# Designing a nanobody against a bacterial pyrimidine/purine nucleoside phosphorylase

Target sequence: MAERIQGVDVAMLGNIYLDGKVQSRSVFFADGSRKTLGVMLPGEYFFDVGDREVMEITAGAFEVQLPGETAWKPFPAGTSFELPPNTKYGIRCAEISQYLCSYYK

Starting nanobody, numbered sequentially along the chain: DVQLVESGGGLVQPGGSLRLSCAASGRTSRIYAMGWFRQAPGKEREFVVAINRDGNTKDAVSLEGRFTISRDNAKNTVYLQINSLRPEDTAVYYCASTRNVDEGGYFSRQLYDYWGQGTLVTVSS

Structure prediction before any mutation:
Amino acid sequence: MAERIQGVDVAMLGNIYLDGKVQSRSVFFADGSRKTLGVMLPGEYFFDVGDREVMEITAGAFEVQLPGETAWKPFPAGTSFELPPNTKYGIRCAEISQYLCSYYK
Amino acid sequence: DVQLVESGGGLVQPGGSLRLSCAASGRTSRIYAMGWFRQAPGKEREFVVAINRDGNTKDAVSLEGRFTISRDNAKNTVYLQINSLRPEDTAVYYCASTRNVDEGGYFSRQLYDYWGQGTLVTVSS
């Protein structure tokens, strides 16, 4: 995994979810696409999905309850998963963990 | 910190219109955007529409433009105009506010810091 993303616009203000327990930073590519670099504090969270997402785990580890499923699956750093549009999912971590989220219309 | 009070709910006929209000008070400097969600019986709370300080709006595509948000900055109040009401629009309508600027996330309940108590809209069948 590259240590840096090159040639992007970075939003000056972060995205603050759940009173700061989940935070992300939007970056915008020349083609108009958007990704977010996120950090989650230890905890269990449930999120809505708008556009289709691909989540790449960059540090730590998560367990994920994928849309429509009841089981929690492990996703350590270096793994990824996809979230269909207009769904809901659960995500949790026992240690501070990080991700890169890509959004597709 | 921030209090949100909805008003304007009630019983309406199919095809009718209704206007909801949401007044914000308290630490309103923490409000960058305000939005409306709704919750029908037995369903999860769903996004309807939001508007930020700049007047930019985001609406749920599935609602076909029947829901229009507007803002009175001087009164810290947003309004939801609901047109061509259908029985499926029966729900409790909630106002919510967020400090977050990136409108890409306004559809997400998890982005919102404060919530009102809701106002019931019933569309007779």
């Amino acid at each position: 995994m590259a240590e840096r993303i090159q040639g992007v616009d970075v939003a000056m203000l972060g995205n603050i979810y759940l009173d700061g327990k989940v935070q992300s930073r939007s970056v915008f590519f020349a083609d108009g696409s958007r990704k977010t670099l996120g950090v989650m504090l230890p905890g269990e969270y449930f999120f809505d999905v708008g556009d289709r997402e691909v989540m790449e785990i960059t540090a730590g580890a998560f367990e994920v309850q994928l849309p429509g499923e009841t089981a929690w699956k492990p996703f350590p750093a270096g793994t990824s998963f996809e979230l269909p549009p207009n769904t809901k999912y659960g995500i949790r971590c026992a240690e501070i963990s990080q991700y890169l989220c890509s959004y597709y219309k | 910190d921030v209090q949100l009070v909805e008003s304007g709910g009630g019983l309406v006929q199919p095809g009718g219109s209704l206007r909801l209000s949401c007044a914000a008070s308290g630490r309103t400097s923490r409000i960058y955007a305000m939005g409306w969600f709704r919750q029908a019986p037995g369903k999860e709370r769903e996004f309807v529409v939001a508007i930020n300080r700049d007047g930019n709006t985001k609406d749920a595509v599935s609602l076909e433009g029947r829901f229009t948000i507007s803002r009175d900055n001087a009164k810290n109040t947003v309004y939801l105009q609901i047109n061509s009401l259908r029985p499926e629009d029966t729900a409790v309508y909630y106002c919510a506010s967020t400090r977050n600027v990136d409108e890409g996330g306004y559809f997400s309940r998890q982005l919102y810091d404060y919530w009102g108590q809701g106002t019931l809209v019933t569309v007779s069948s």

All structures and binding outcomes here are computed predictions; none has been measured.

## D102->I + F107->L

Q: In the binder's CDR3, D102 hydrogen-bonds to target S26 and forms a salt bridge with R34, while F107 rests on target D48, V49 and G50. Your call on D102->I + F107->L: keep, cut, or indifferent?

A: Cut; predicted binding worsens, and the binder cannot be placed reliably. Isoleucine cannot make aspartate's polar bonds and leucine lacks a flat ring, so either could be responsible.

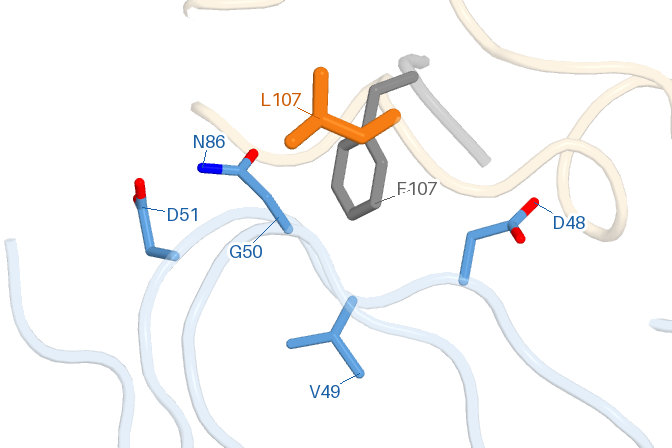
F107->L near target D48, V49 and G50, with the old side chain gray, the new one orange and target residues blue. Only one of the repeated predictions is pictured each time, with dashes for its possible hydrogen bonds; the discussion ignores those that don't recur across predictions.

## F107->Y + S108->D

Q: Binder F107 covers target D48 through G50, and its neighbor S108 grazes target Y17 and D48. What does F107->Y + S108->D do to affinity?

A: Raises it greatly, by prediction, making this the running best. Y107 keeps the ring's contacts and adds a hydrogen bond to target E53. D108 settles against target Y17, F47 and D48, despite sharing D48's charge. Both may contribute.

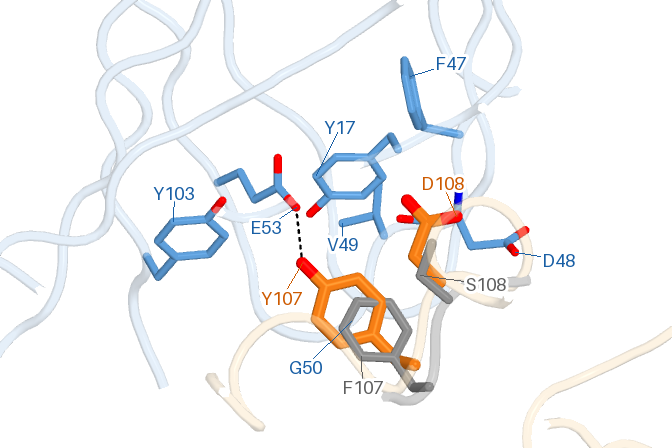
F107->Y + S108->D with target Y17, F47, D48 and E53.

## D102->Y + R109->Y

Q: Binder D102 pairs with target S26 and R34. In the same loop, R109 holds target D48 by a salt bridge and a backbone hydrogen bond, though it lies near the like-charged K88. Weaker or stronger with D102->Y + R109->Y?

A: Much weaker, in the prediction, with no dependable binding position. Neutral tyrosines preserve neither salt bridge, a plausible cause.

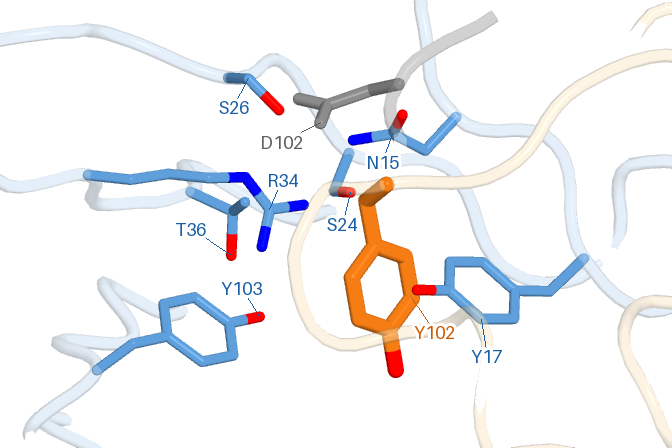
D102->Y, laid onto the earlier design's pose, near target S26, R34 and T36.

## V101->I

Q: Binder V101, in CDR3, sits against L13 in a target loop. Is V101->I an upgrade or a downgrade?

A: A large predicted downgrade. I101 makes no lasting target contact, and binder Q110 loses its backbone hydrogen bond to target L18. Isoleucine is only one carbon larger, which suggests a snug fit where extra bulk displaces the loop.

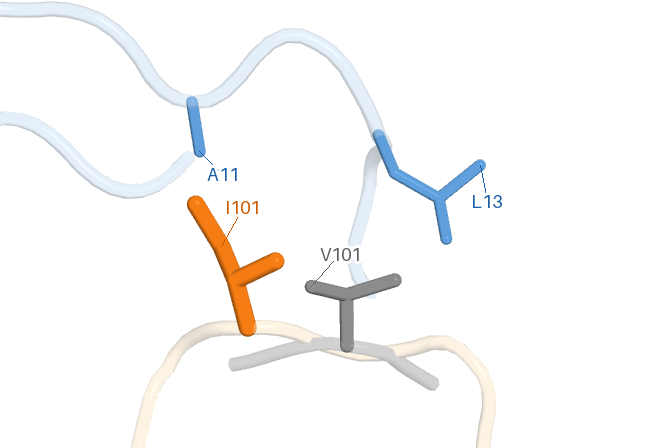
V101->I beside target A11 and L13.

## R99->N + Y107->R + R109->M + L111->M

Q: In CDR3, R99 and R109 form salt bridges with target D19 and D48, respectively. Binder Y107 covers target D48 through G50 and bonds to E53, while binder L111 touches target Y17. Is R99->N + Y107->R + R109->M + L111->M likely to harm binding?

A: Yes, it is predicted to be very harmful, and no convincing complex emerges. Losing the salt bridges and the ring could all matter.

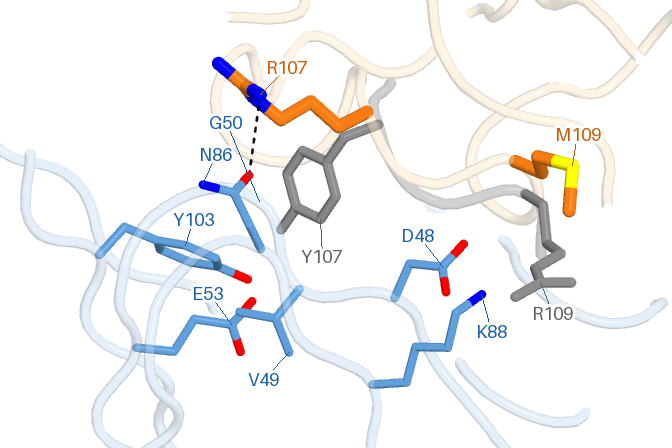
Y107->R + R109->M near target D48, E53 and K88.

## D102->E + Y107->F

Q: Binder D102 engages target S26 and R34, and binder Y107 reaches target E53. Keep, cut, or indifferent on D102->E + Y107->F?

A: Cut; modelled binding worsens sharply, leaving the docking uncertain. Glutamate keeps the charge but may reach too far, while phenylalanine lacks the hydroxyl that bonded to E53. The starting design docked with F107, which casts some suspicion on E102.

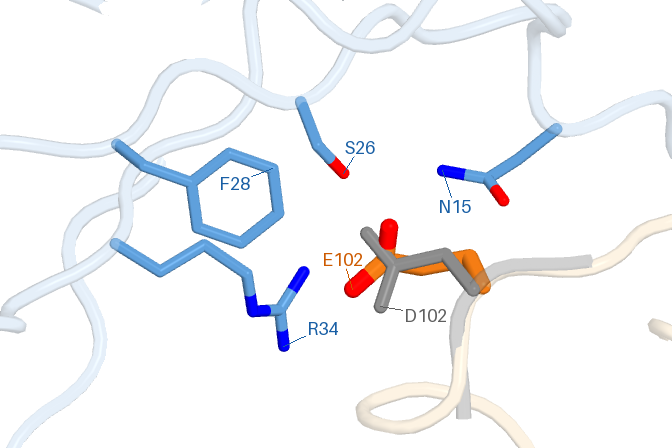
D102->E near target N15, S26 and R34.

## Y107->V + R109->F

Q: Binder Y107 lies across target D48 through G50, and binder R109 pairs with D48. A basic question, but what does Y107->V + R109->F do to affinity?

A: It reduces predicted affinity. Neither new residue holds steady contact, and the binder's E44, D108 and Q110 lose their contacts with target K88, F47 and the L18 backbone, respectively. Loosening the grip around D48 probably shifts the wider interface.

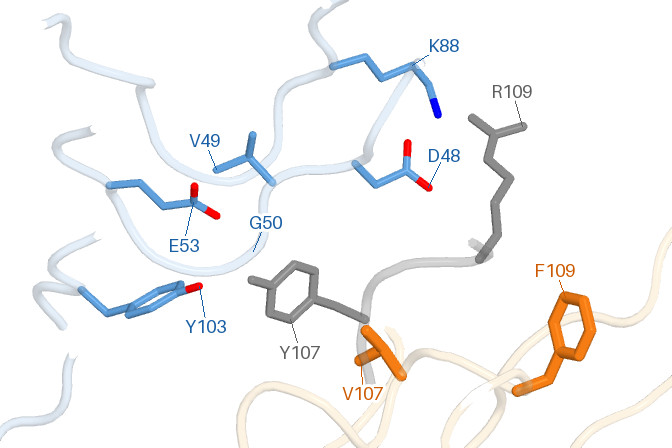
Y107->V + R109->F near target D48, G50 and K88.

## D54->E + Y107->V + D108->S + Q110->N

Q: Binder D54, in CDR2, stays off the target. Binder Y107 and D108 flank target D48, while binder Q110 touches target L18 and F47 and bonds to the backbones of L18 and F46. Weaker or stronger with D54->E + Y107->V + D108->S + Q110->N?

A: Far weaker, as computed, with no trustworthy pose. Valine removes the ring, and asparagine may be too short to reach F46, but neither is tested alone.

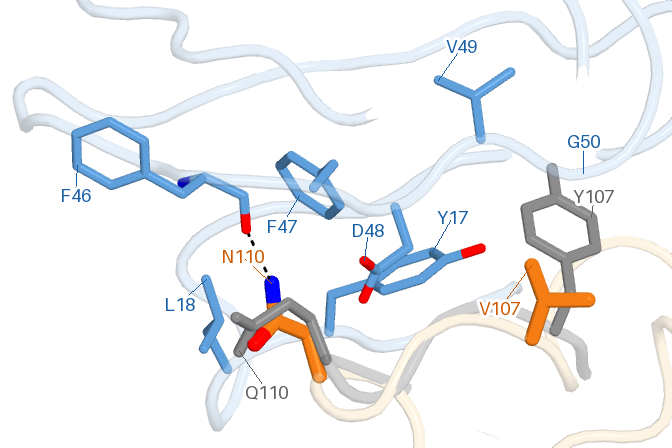
Q110->N + Y107->V with target L18, F46, F47 and D48.

## Y32->N

Q: Binder Y32, in CDR1, has no stable contact with the target. Is Y32->N an upgrade or a downgrade?

A: A predicted upgrade, and the new running best. N32 also stays off the target, but binder R99 now leans on target I16. The smaller residue may give CDR3 room to settle.

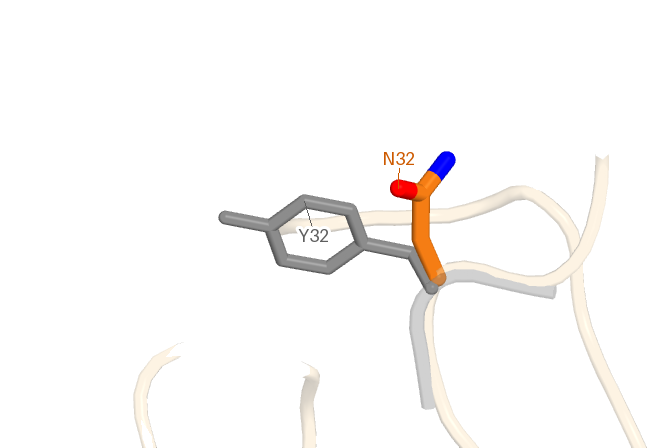
Y32->N, with no target residue close enough to draw.

## Y106->F + Y112->W

Q: Binder Y106 and Y112 lie in CDR3, neither in steady contact with the target. Is Y106->F + Y112->W likely to be harmful?

A: No, it is predicted to help, and becomes the running best. Neither new ring engages the target, but binder L111 gains contact with target N15. Altered packing within the binder may be shaping the loop.

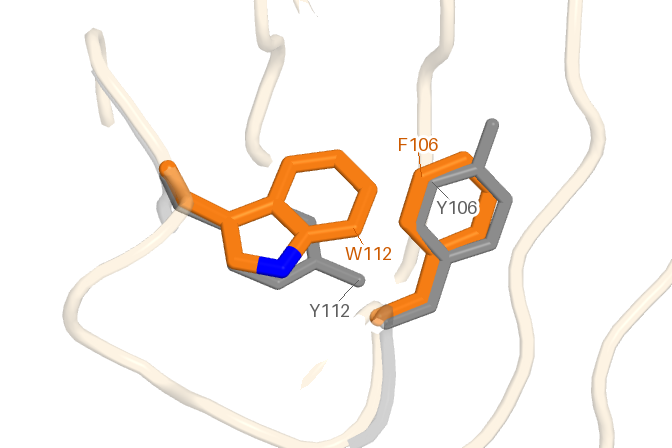
Y106->F + Y112->W, with no target residue near enough to show.

## N100->F + Q110->T

Q: In CDR3, N100 touches target N15 and I16 and bonds to the I16 backbone. Binder Q110 bonds to the backbones of target L18 and F46. Your call on N100->F + Q110->T: keep, cut, or indifferent?

A: Cut; predicted binding falls steeply, and the binder's placement becomes unreliable. Amide side chains suit exposed strand backbone, whereas phenylalanine cannot make such hydrogen bonds and threonine probably falls short.

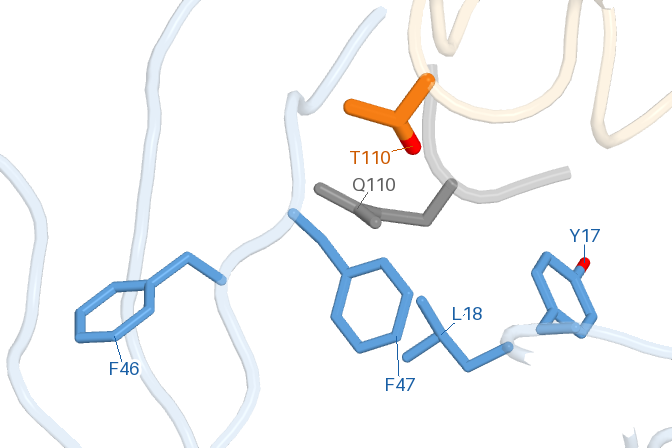
Q110->T near target Y17, L18, F46 and F47.

## N100->I + R109->K

Q: Binder N100 bonds to the backbone of target I16, and binder R109 pairs with target D48. What does N100->I + R109->K do to affinity?

A: Reduces it greatly in the model, which finds no credible docking. Isoleucine, like phenylalanine, lacks the amide, and lysine keeps arginine's charge without its forked shape. Either loss could matter.

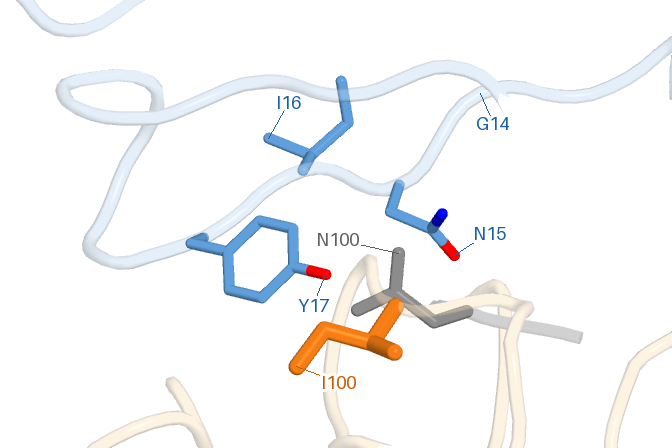
N100->I beside target N15, I16 and Y17.

## N52->D

Q: Binder N52, in CDR2, makes no persistent target contact. Weaker or stronger with N52->D?

A: Weaker, by prediction. D52 remains off the target, yet binder D108 slips from target F47 and binder L111 from target N15. The new charge may nudge CDR3 indirectly.

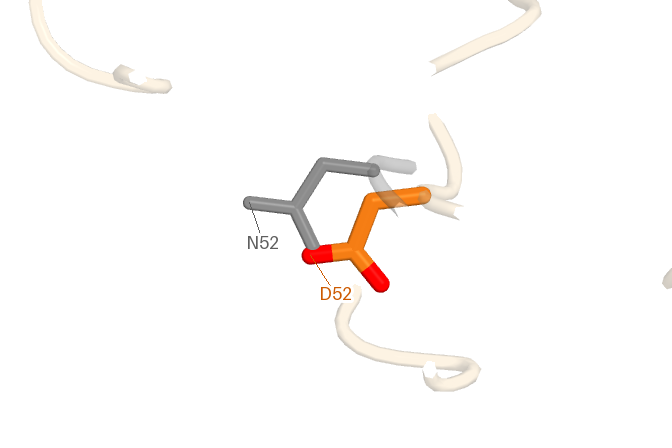
N52->D, with no target residue within drawing range.

## N52->D + N56->S

Q: Neither N52 nor N56, both in the binder's CDR2, holds on to the target. Is N52->D + N56->S an upgrade or a downgrade?

A: A major predicted downgrade, with no well-defined complex. It fares worse than N52->D alone, which points toward N56->S, though direct contacts offer no explanation.

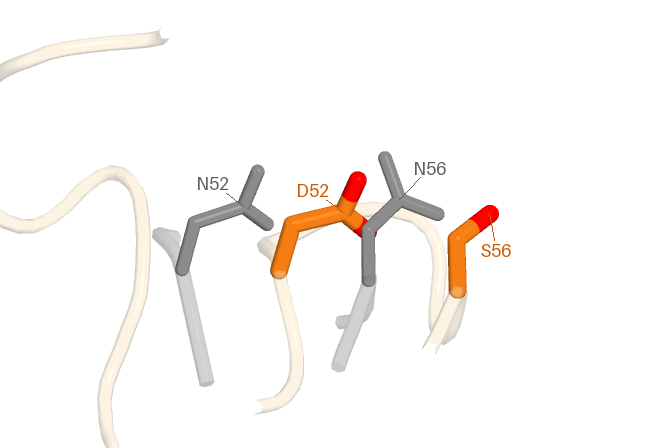
N52->D + N56->S, with no target residue close enough to draw.

## G104->Y + Y107->D

Q: In CDR3, G104 just brushes target R34, while Y107 covers target D48 through G50. Is G104->Y + Y107->D likely to harm binding?

A: Yes, severe harm is predicted. Y104 gains contact with target F28 and R34, but D107 only skims target D48 and G50. Trading a ring for a negative charge beside acidic D48 and E53 is a likely cost, and losing glycine's flexibility may be another.

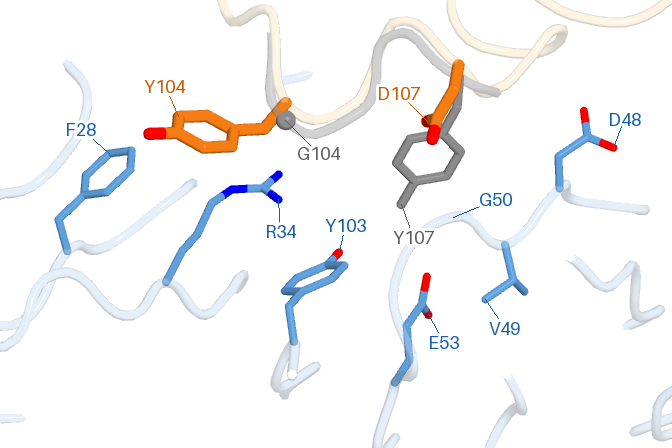
G104->Y + Y107->D with target F28, R34, D48 and E53.

## N56->S

Q: Binder N56, in CDR2, has no lasting contact with the target. Keep, cut, or indifferent on N56->S by itself?

A: Cut; computed binding worsens greatly. S56 stays off the target, but binder D102 loses its bonds to target S26 and R34, and binder D108 leaves target Y17. A new backbone hydrogen bond from binder E103 to target R34 does not compensate. N56 may help hold CDR3 in position.

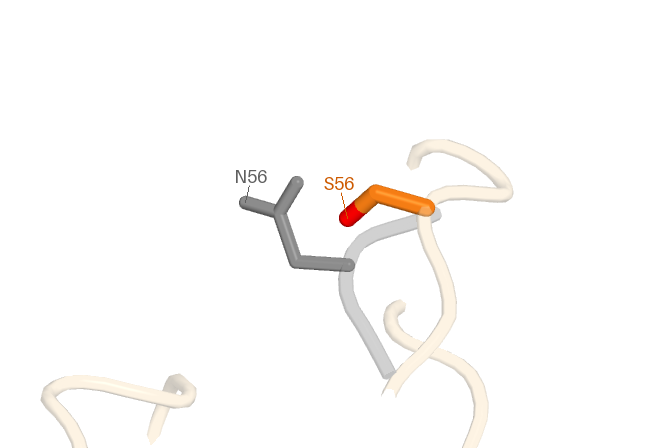
N56->S, with no target residue near enough to show.

## A33->V + N52->D + D54->E + D108->S

Q: Binder A33 in CDR1 and N52 and D54 in CDR2 make no steady target contact. Binder D108 sits by target Y17 and the like-charged D48. What does A33->V + N52->D + D54->E + D108->S do to affinity?

A: Raises it, in the prediction, so all four carry forward. S108 hydrogen-bonds to the backbone of target D48, while the other three stay off the target. Binder K58 gains a salt bridge with target D51, binder N100 touches target Y17, and the binder's V101 backbone bonds to target N15. Binder R99 lets go of target I16 and D19, and binder Y107 of target E53.

Relieving repulsion near D48 may help, but no substitution can take sole credit. N52->D lost on its own, and D54->E and D108->S appeared in a losing candidate, so context seems to matter.

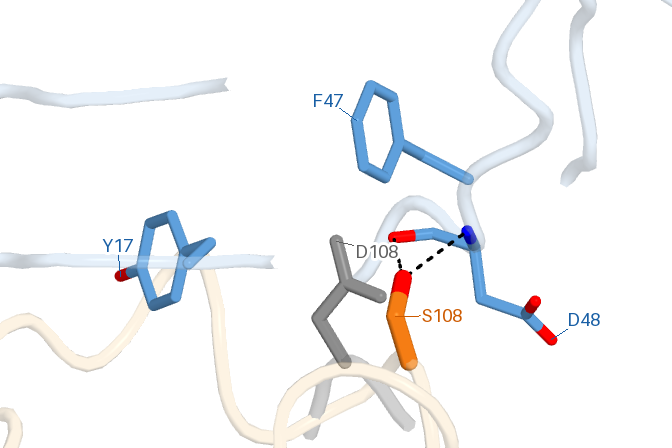
D108->S beside target Y17, F47 and D48.

## What this target wants

That last candidate is the best overall, with a confidently modelled interface and far better predicted binding than the start.

Final sequence: DVQLVESGGGLVQPGGSLRLSCAASGRTSRINVMGWFRQAPGKEREFVVAIDREGNTKDAVSLEGRFTISRDNAKNTVYLQINSLRPEDTAVYYCASTRNVDEGGFYSRQLWDYWGQGTLVTVSS

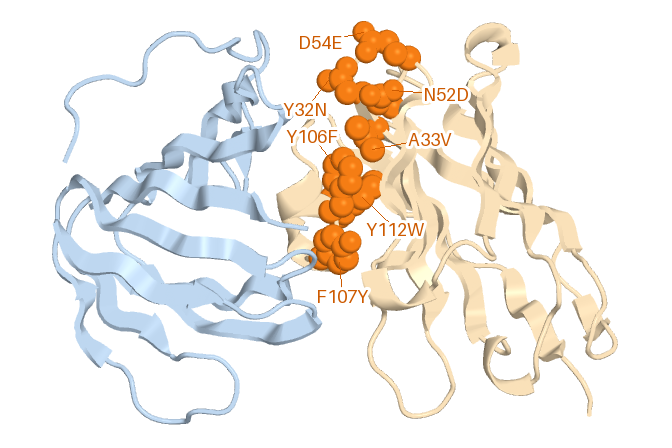
The final complex, with the target pale blue, the binder pale orange and side chains that differ from the start as orange spheres.

The predictions favor an interface carried by CDR3. Along target L13 through Y17, they favor an amide at binder position 100 for the I16 backbone and a compact valine at 101 against L13. Aspartate at binder 102 suits target S26 and R34, with binder E103 also pairing with R34.

Around target F46 through G50, they favor a ring at binder 107, best seen as tyrosine, and in the final context a serine at 108. Binder Q110 reaches the target's F46 backbone, and binder L111 supplies a hydrophobic side chain against target Y17, L18 and F47. Every candidate replacing binder R109 lost, always alongside other substitutions, although its salt bridge is absent from the final model. Outside CDR3, binder K58 and framework E44 complement target D51 and K88.

The predictions argue against extra bulk at binder 101 and serine at 56. Less directly, they discourage giving up the ring at 107 or replacing N100, D102 or Q110, even with close relatives at 102 and 110. Binder residues that never engage the target deserve attention too: N32 and the F106 and W112 pair improve predicted binding, probably by shaping the loop that does.